Designing an antibody Fv against a Lapidilactobacillus DUF1934 protein

How can one antibody suit a surface where greasy and aromatic side chains lie among charged and polar ones? That is the problem posed by the strands and loops of this site on a DUF1934 domain-containing protein from Lapidilactobacillus. All structures and binding outcomes here are computed, and none has been tested by experiment.

Target sequence: MVPHTAIQVQLTTKIDQGGVIETHQFTETGELTQKGTTLYLRYQEHQGEQPAVPVTFKLQTDQLLLTRGTTELRSQLLFQEQQTTTGQYQTVYGNLALTTQTTKFQVELDLPHLTGQIAVDYQLFSGDNLLGKYELRLIFNK

Starting Fv: VH: EVQLQQSGAELVKPGASVKISCKASGYTSTGYRANWVKQSRGKSLEWIGYISTSTGGTNYNQRFKGKATLTVDKSSSTAYIQLNSLTSEDSAVYYCARDPSYEIPFWAYWGQGTSVTVSS VL: DIVMTQTTSSLSASLGDRVTISCRASQDVNNLLNWYQQKPDGTVKLLLYYNTNLLSGVPSRFSGSGSGTDYSLTISNLEPEDIATYYCQQESYFPYTFGGGTKLEIK

Here is the predicted structure of the unmutated complex.
Amino acid sequence: MVPHTAIQVQLTTKIDQGGVIETHQFTETGELTQKGTTLYLRYQEHQGEQPAVPVTFKLQTDQLLLTRGTTELRSQLLFQEQQTTTGQYQTVYGNLALTTQTTKFQVELDLPHLTGQIAVDYQLFSGDNLLGKYELRLIFNK
Amino acid sequence: EVQLQQSGAELVKPGASVKISCKASGYTSTGYRANWVKQSRGKSLEWIGYISTSTGGTNYNQRFKGKATLTVDKSSSTAYIQLNSLTSEDSAVYYCARDPSYEIPFWAYWGQGTSVTVSS
Amino acid sequence: DIVMTQTTSSLSASLGDRVTISCRASQDVNNLLNWYQQKPDGTVKLLLYYNTNLLSGVPSRFSGSGSGTDYSLTISNLEPEDIATYYCQQESYFPYTFGGGTKLEIK
Repeated sequence: MVPHTAIQVQLTTKIDQGGVIETHQFTETGELTQKGTTLYLRYQEHQGEQPAVPVTFKLQTDQLLLTRGTTELRSQLLFQEQQTTTGQYQTVYGNLALTTQTTKFQVELDLPHLTGQIAVDYQLFSGDNLLGKYELRLIFNK
Repeated sequence: EVQLQQSGAELVKPGASVKISCKASGYTSTGYRANWVKQSRGKSLEWIGYISTSTGGTNYNQRFKGKATLTVDKSSSTAYIQLNSLTSEDSAVYYCARDPSYEIPFWAYWGQGTSVTVSS
Repeated sequence: DIVMTQTTSSLSASLGDRVTISCRASQDVNNLLNWYQQKPDGTVKLLLYYNTNLLSGVPSRFSGSGSGTDYSLTISNLEPEDIATYYCQQESYFPYTFGGGTKLEIK
């Protein structure tokens, strides 16, 4: 059994869709769990009166799996540097298969001090159609 | 199930302003874009713009800048459109519509529409 | 602005028919093309998004096709509840724009 440790998480996602840029930022308390070479970072995202949305970052040596949401609305995106991978966007109205193209993948960890940074740049496609360009920046600390 | 409830019909005089609300109910994401659409009697739909309920960021159709002002109450995730300096050309049904979340846009949910009548 | 053209403004068909509603964009919209149904009472619903993705709860007799500038909505086995006006809408370029609508009536 691997212990879990409380952390502070700051997530910033810059989204460019059709030339219009929006920046989304969340600051949350979460937990960090290490299982072998795999690092799990979990937290609940909050906005106003809406129900909290669970978020999991599963970090391995050369890849990152981001899962956001519940059975009613869930996204699952796999990031591998300079790779194209398949993701999913599940809604009550059906599942949309996504193609994720990762153009930047940088991870800096200082686990003894419970700090780290993750930077991922990616593009999302439905088929061959570009849906948007994304810059994800996660910072965690004690 | 997500449902969008819009405020009721408005009968107003030329030159007045109105403010229409759109409130989501049911389980939703932590943020989405609320789009506003105008439909004049017997005509097609016209996109006015959207506002992000998480950021407050807006994107307007240039034709409606100065006529429409989009705002949001982030705590309740209620979106608003204010229409200023009303004329008979502003008489229409106004719809709100939203995507499931800010990540991927498609307008899965629509409000019932709000009729605005500008009487001479 | 991208002009969306539905050349057929009104269409009459019999129950059980297969109907096709056309939509043409003034330039390539990259399958970021949606179809909406507006019932006579004014209720608007999304039927299809990104050309071919059918919303859950929408009958499978509805389908989308096309690419580039030319798109179609097909309704097979027409039913009485399909009496409505159908709009296409593009999401590739701002401002988002709609077609003029095609009113479907049952003979």

Binder residues carry H: for the heavy chain or L: for the light chain, and target residues have no prefix. Numbering is sequential along each chain.

Problem 1. What does H:G57F, in CDR-H2, do to the starting design?

Solution. Predicted affinity rises, and this becomes the running best. Glycine has no stable contact, whereas phenylalanine rests against V20 and E22 on a target strand, and H:S52 gains a hydrogen bond to E22. The ring probably covers surface that glycine leaves bare.

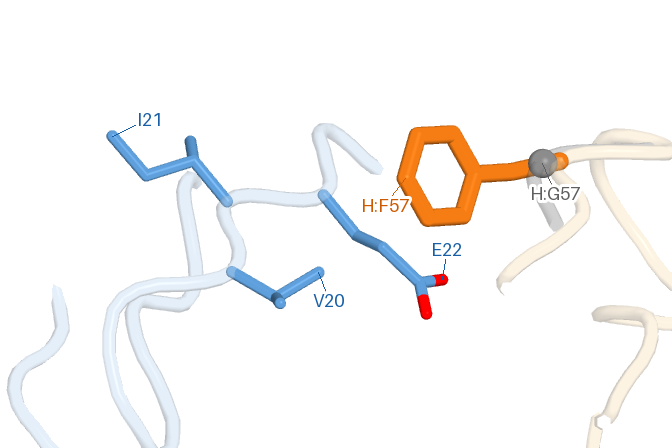
H:G57F beside V20, I21 and E22, with the old side chain gray, the new one orange and target residues blue. Dashes in these pictures mark polar contacts in a single prediction; the text counts only contacts that most of the models share.

Problem 2. What follows from combining H:S54T, H:S101M, L:Y49V and L:F94N?

Solution. Predicted affinity is about level, so the running best stands. In CDR-H3, methionine trades hydrogen bonds to Y89 for packing against L73, R74, S75 and Y89. H:T54 keeps the bond to H24 and L:V49 still meets L96, but L:N94 only grazes V20. Gains and losses may cancel.

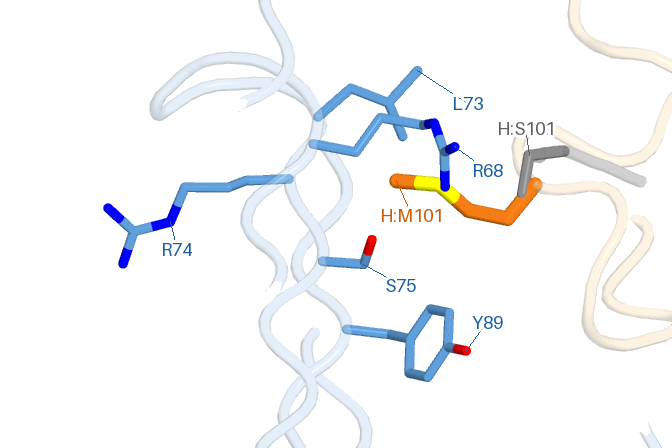
H:S101M with target residues R68, L73, R74, S75 and Y89.

Problem 3. How does H:Y50L, in CDR-H2, fare?

Solution. It underperforms in silico and is dropped. Tyrosine lies against E22 and hydrogen-bonds to it, while leucine makes no lasting contact. H:T55 picks up a bond to E22, apparently a poor substitute for the tyrosine hydroxyl.

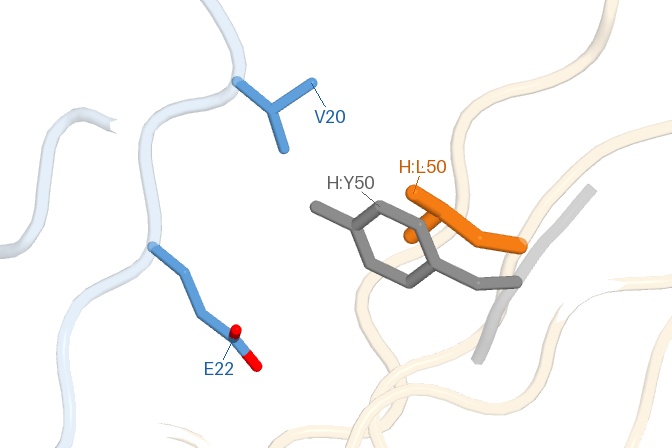
H:Y50L with target residues V20 and E22.

Problem 4. What about H:G31A, H:Y32L, H:S101R and H:Y109H together?

Solution. The set outperforms the running best in silico and is carried forward. In CDR-H1, H:A31 touches H24 and bonds to Q47 through its backbone, while H:L32 only brushes the target. H:H109 adds a hydrogen bond to the existing packing on Y93. H:R101 leaves Y89 to lie against R68, despite their like charges, and the salt bridge from H:E103 to R68 disappears. No single mutation can take the credit.

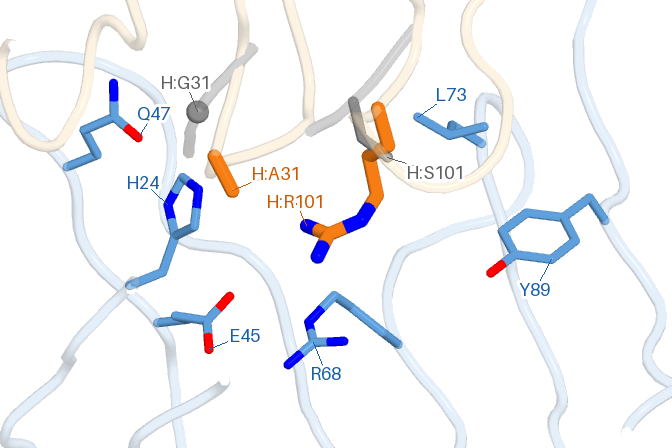
H:S101R and H:G31A with target residues H24, Q47, R68, L73 and Y89.

Problem 5. Where do H:T30V, H:P100F, H:E103T and L:N30L lead?

Solution. They bring a large predicted loss and are discarded. H:T30, in CDR-H1, nestles among F26, E45, Q47 and V53 and hydrogen-bonds to E45. Valine, similar in shape but without a hydroxyl, retains only V53. H:T103 gives up Y89 and L124, although H:F100 adds L73 and T91, and L:L30 keeps the backbone bond to N129. The missing hydroxyl is a plausible cause, but this step does not isolate it.

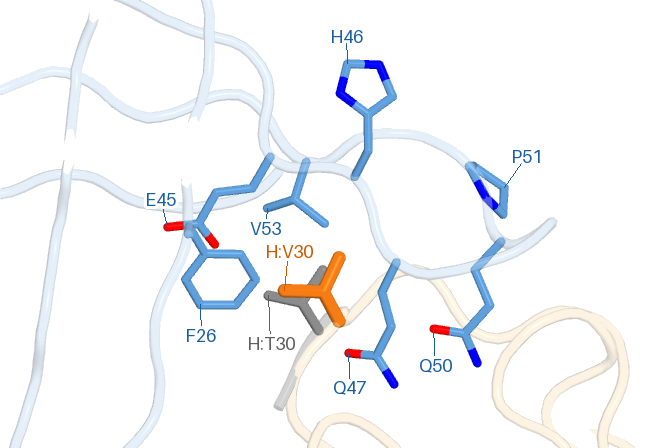
H:T30V with target residues F26, E45, Q47 and V53.

Problem 6. What is the effect of H:A108L, in CDR-H3?

Solution. The designs roughly tie in silico, and alanine stays. Either side chain contacts Y93, but with leucine, H:P100 and H:F106 lose touch with that ring. The added bulk may simply displace its neighbors.

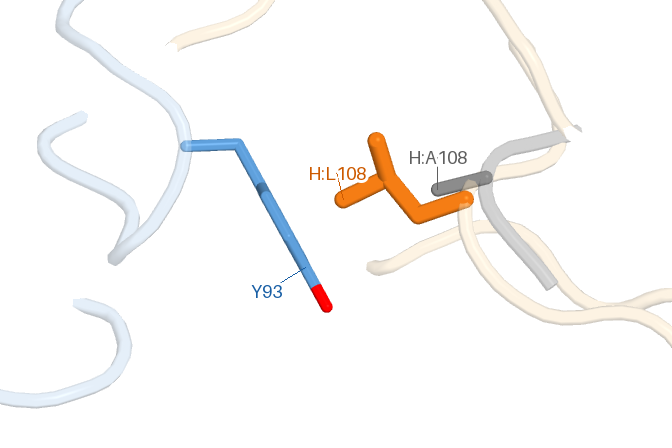
H:A108L with target residue Y93.

Problem 7. How does H:D99N, also in CDR-H3, compare?

Solution. It is superior by the score and joins the running best. Neither residue holds a contact with the target, and H:A31 and H:T53 lose their bonds to Q47, so the contacts do not explain the gain. Removing a negative charge might affect the loop's shape.

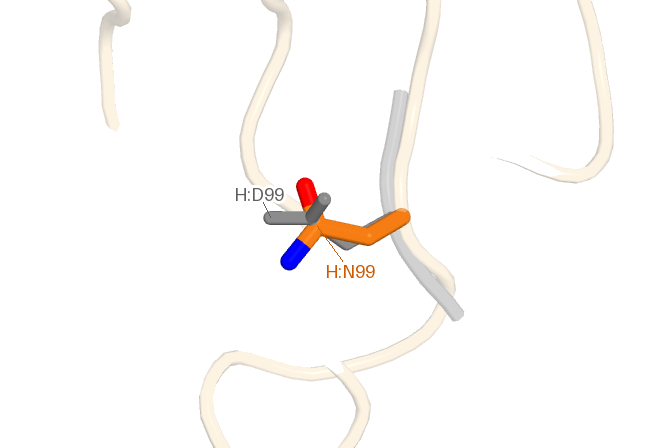
H:D99N, with no target residue near enough to draw.

Problem 8. What happens with H:R101K?

Solution. Predicted affinity falls, so arginine remains. Lysine still places a positive charge near R68 but loses the packing against R68 and L73. Arginine's flat guanidinium group can stack on another arginine, which may offset the repulsion.

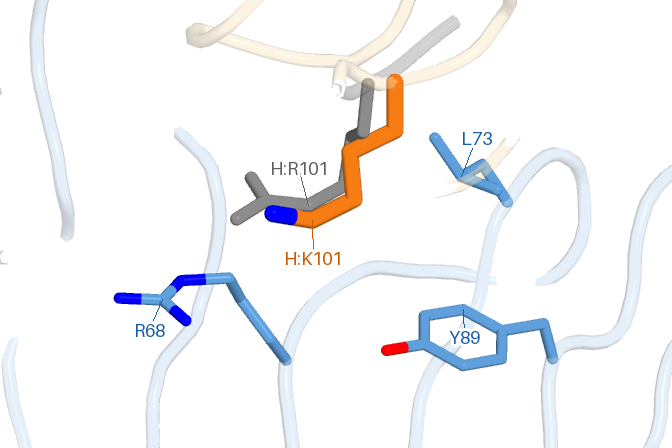
H:R101K with target residues R68, L73 and Y89.

Problem 9. How do H:L32N, H:R33K, L:Y50S and L:F94S perform as a set?

Solution. They are inferior by the score and are not kept. H:K33 preserves the hydrogen bond to Q17 and the salt bridge to E22, and H:N32 loses only a glancing contact. The serines give up more: L:Y50 covers L96, S126 and L131, where L:S50 merely skims the surface, and L:S94 lets go of V20. Lost aromatic packing is the likeliest explanation.

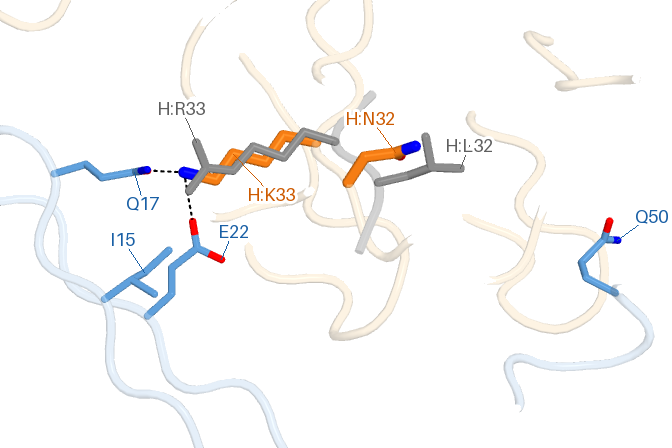
H:R33K and H:L32N with target residues I15, Q17, E22 and Q50.

Problem 10. What does H:F57K bring?

Solution. The result is a predicted loss, and phenylalanine stays. The ring spans V20, I21 and E22, whereas lysine touches only E22 and forms no salt bridge. H:Y50 also loses its bond to E22. Nonpolar coverage seems to matter more here than opposite charge.

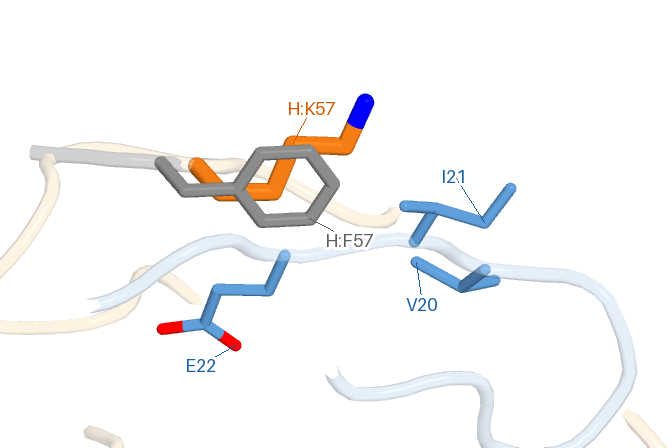
H:F57K with target residues V20, I21 and E22.

Problem 11. What comes of H:F57D, H:Y102F, H:I104Y and L:Y49Q?

Solution. Predicted affinity falls sharply, leaving the running best unchanged. H:D57 loses the ring's contacts and may be repelled by E22. In CDR-H3, H:F102 keeps I15 and H24 but not Y134, while H:Y104 exchanges L73 for L98 and L124. In the framework, L:Q49 forfeits a bond to the N95 backbone. Their separate costs are unknown.

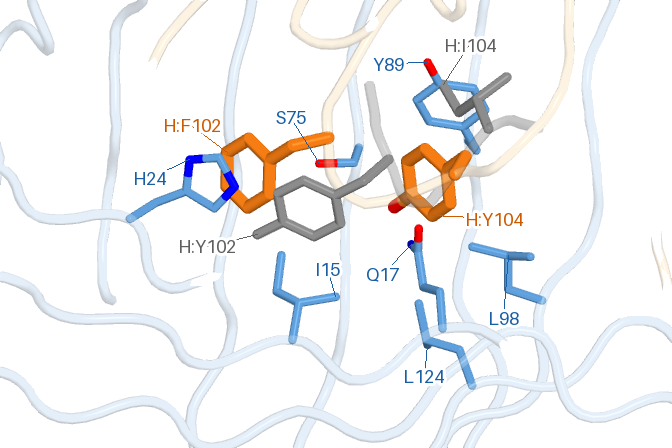
H:Y102F and H:I104Y with target residues I15, H24, Y89, L98 and L124.

Problem 12. How does the design respond to H:Y50N?

Solution. It underperforms by a wide margin in silico, so tyrosine is retained. The bond to E22 vanishes, and H:F57 slips off V20. Asparagine can donate hydrogen bonds but is probably too short to reach the carboxylate.

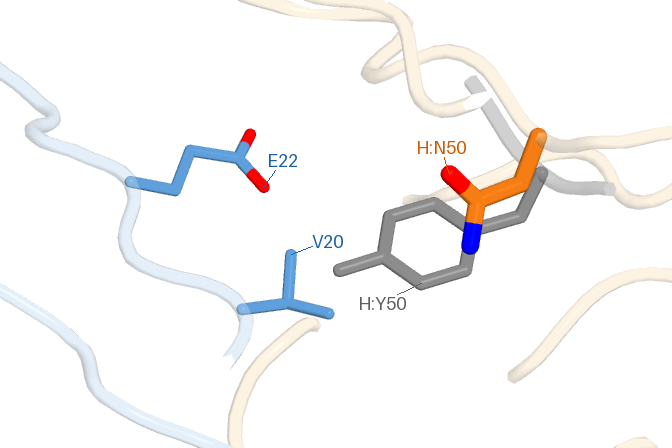
H:Y50N with target residues V20 and E22.

Problem 13. And what of H:Y50V?

Solution. This is far inferior by the score and is set aside. Valine cannot bond to E22 and scarcely reaches V20. The binder shifts on the target, and H:T30 parts from F26 and E45, suggesting that the tyrosine helps position the wider interface.

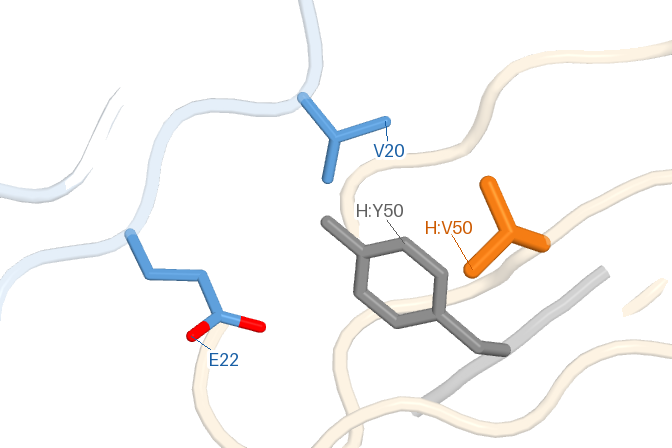
H:Y50V with target residues V20 and E22.

Problem 14. What results from H:S29Q, H:S54Y, H:F57H and H:E103I?

Solution. The predicted loss is large, and none is adopted. In the running best, H:S29 sits at the edge of contact, H:S54 bonds to H24, H:F57 covers V20 through E22, and H:E103 leans on Y89 and L124. The mutant cannot be placed reliably on the target, so its contacts offer no explanation.

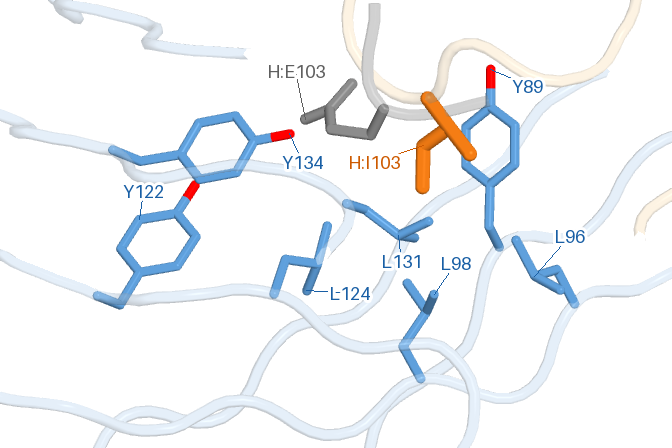
H:E103I with target residues Y89, Y122, L124 and Y134.

Problem 15. How does H:R101W turn out?

Solution. Predicted affinity falls, and arginine is kept. Tryptophan spreads over L73, R74, S75, Y89 and T91 but leaves R68. Broader contact and relief from like charge are not enough, which hints, as lysine does, that packing against R68 is valuable.

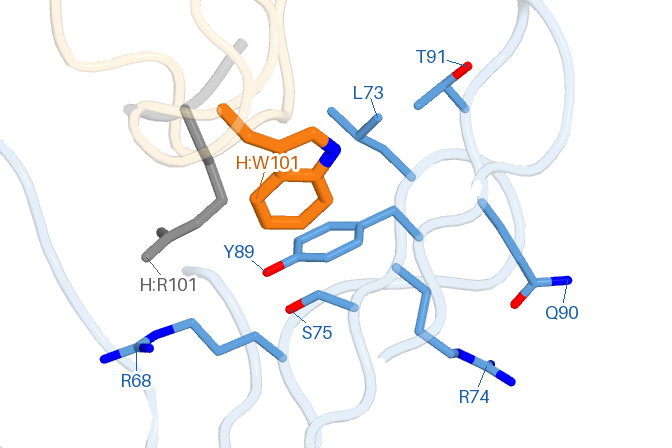
H:R101W with target residues R68, L73, R74, S75, Y89 and T91.

Problem 16. What do H:A34S, H:F57S, H:R101S and L:V29I do together?

Solution. They underperform heavily in silico and are rejected. H:S57 loses hold of V20, I21 and E22, and H:S101 leaves R68 and only brushes L73 and Y89. The other two positions have no stable target contact before or after. Shrinking two large interface side chains probably accounts for much of the loss.

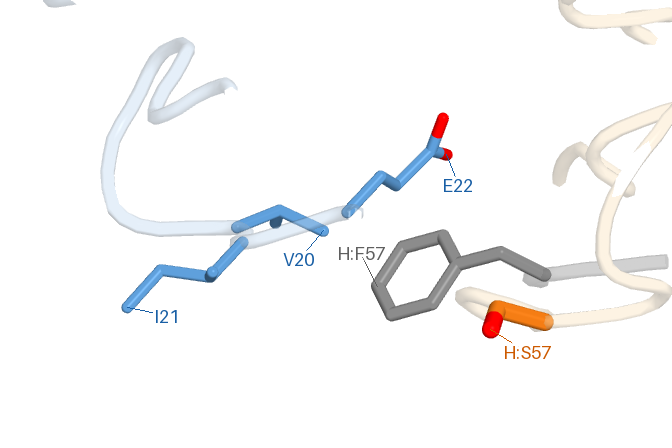
H:F57S with target residues V20, I21 and E22.

The overall best is the design from step 7, whose predicted affinity is far above that of the start. It carries H:G31A, H:Y32L, H:G57F, H:D99N, H:S101R and H:Y109H with an unchanged light chain, and its interface is modeled with confidence.

Final Fv: VH: EVQLQQSGAELVKPGASVKISCKASGYTSTALRANWVKQSRGKSLEWIGYISTSTGFTNYNQRFKGKATLTVDKSSSTAYIQLNSLTSEDSAVYYCARNPRYEIPFWAHWGQGTSVTVSS VL: DIVMTQTTSSLSASLGDRVTISCRASQDVNNLLNWYQQKPDGTVKLLLYYNTNLLSGVPSRFSGSGSGTDYSLTISNLEPEDIATYYCQQESYFPYTFGGGTKLEIK

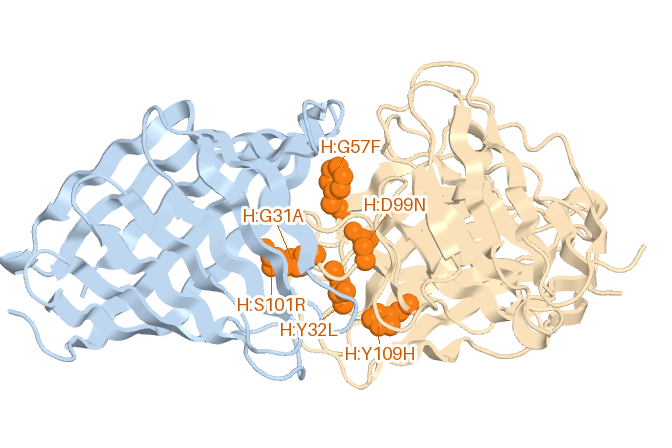
The final complex, with the target pale blue, the binder pale orange and the side chains that differ from the start as orange spheres.

What, then, does this target want? The predictions most clearly favor aromatic residues facing the strand from V20 to E22: H:F57 for a broad nonpolar face, and H:Y50 for a hydroxyl with the reach to bond to E22. H:R33 and H:S52 also engage that acid. In CDR-H3 they favor H:R101 over lysine or tryptophan beside R68 and L73, and neutral H:N99 over aspartate, for reasons the contacts leave open.

With less certainty, since the evidence comes from combined mutations, they favor a small hydroxyl-bearing residue at H:T30 for E45, and rings at H:Y102, L:Y49 and L:Y50 against nonpolar residues such as I15, L96 and L131. Beside Y93, H:H109 supplies a hydrogen bond and H:A108 appears large enough. The predictions argue against shortening H:Y50, putting a charged or tiny residue in place of H:F57, and assuming that a side chain that touches more of the target makes a better design.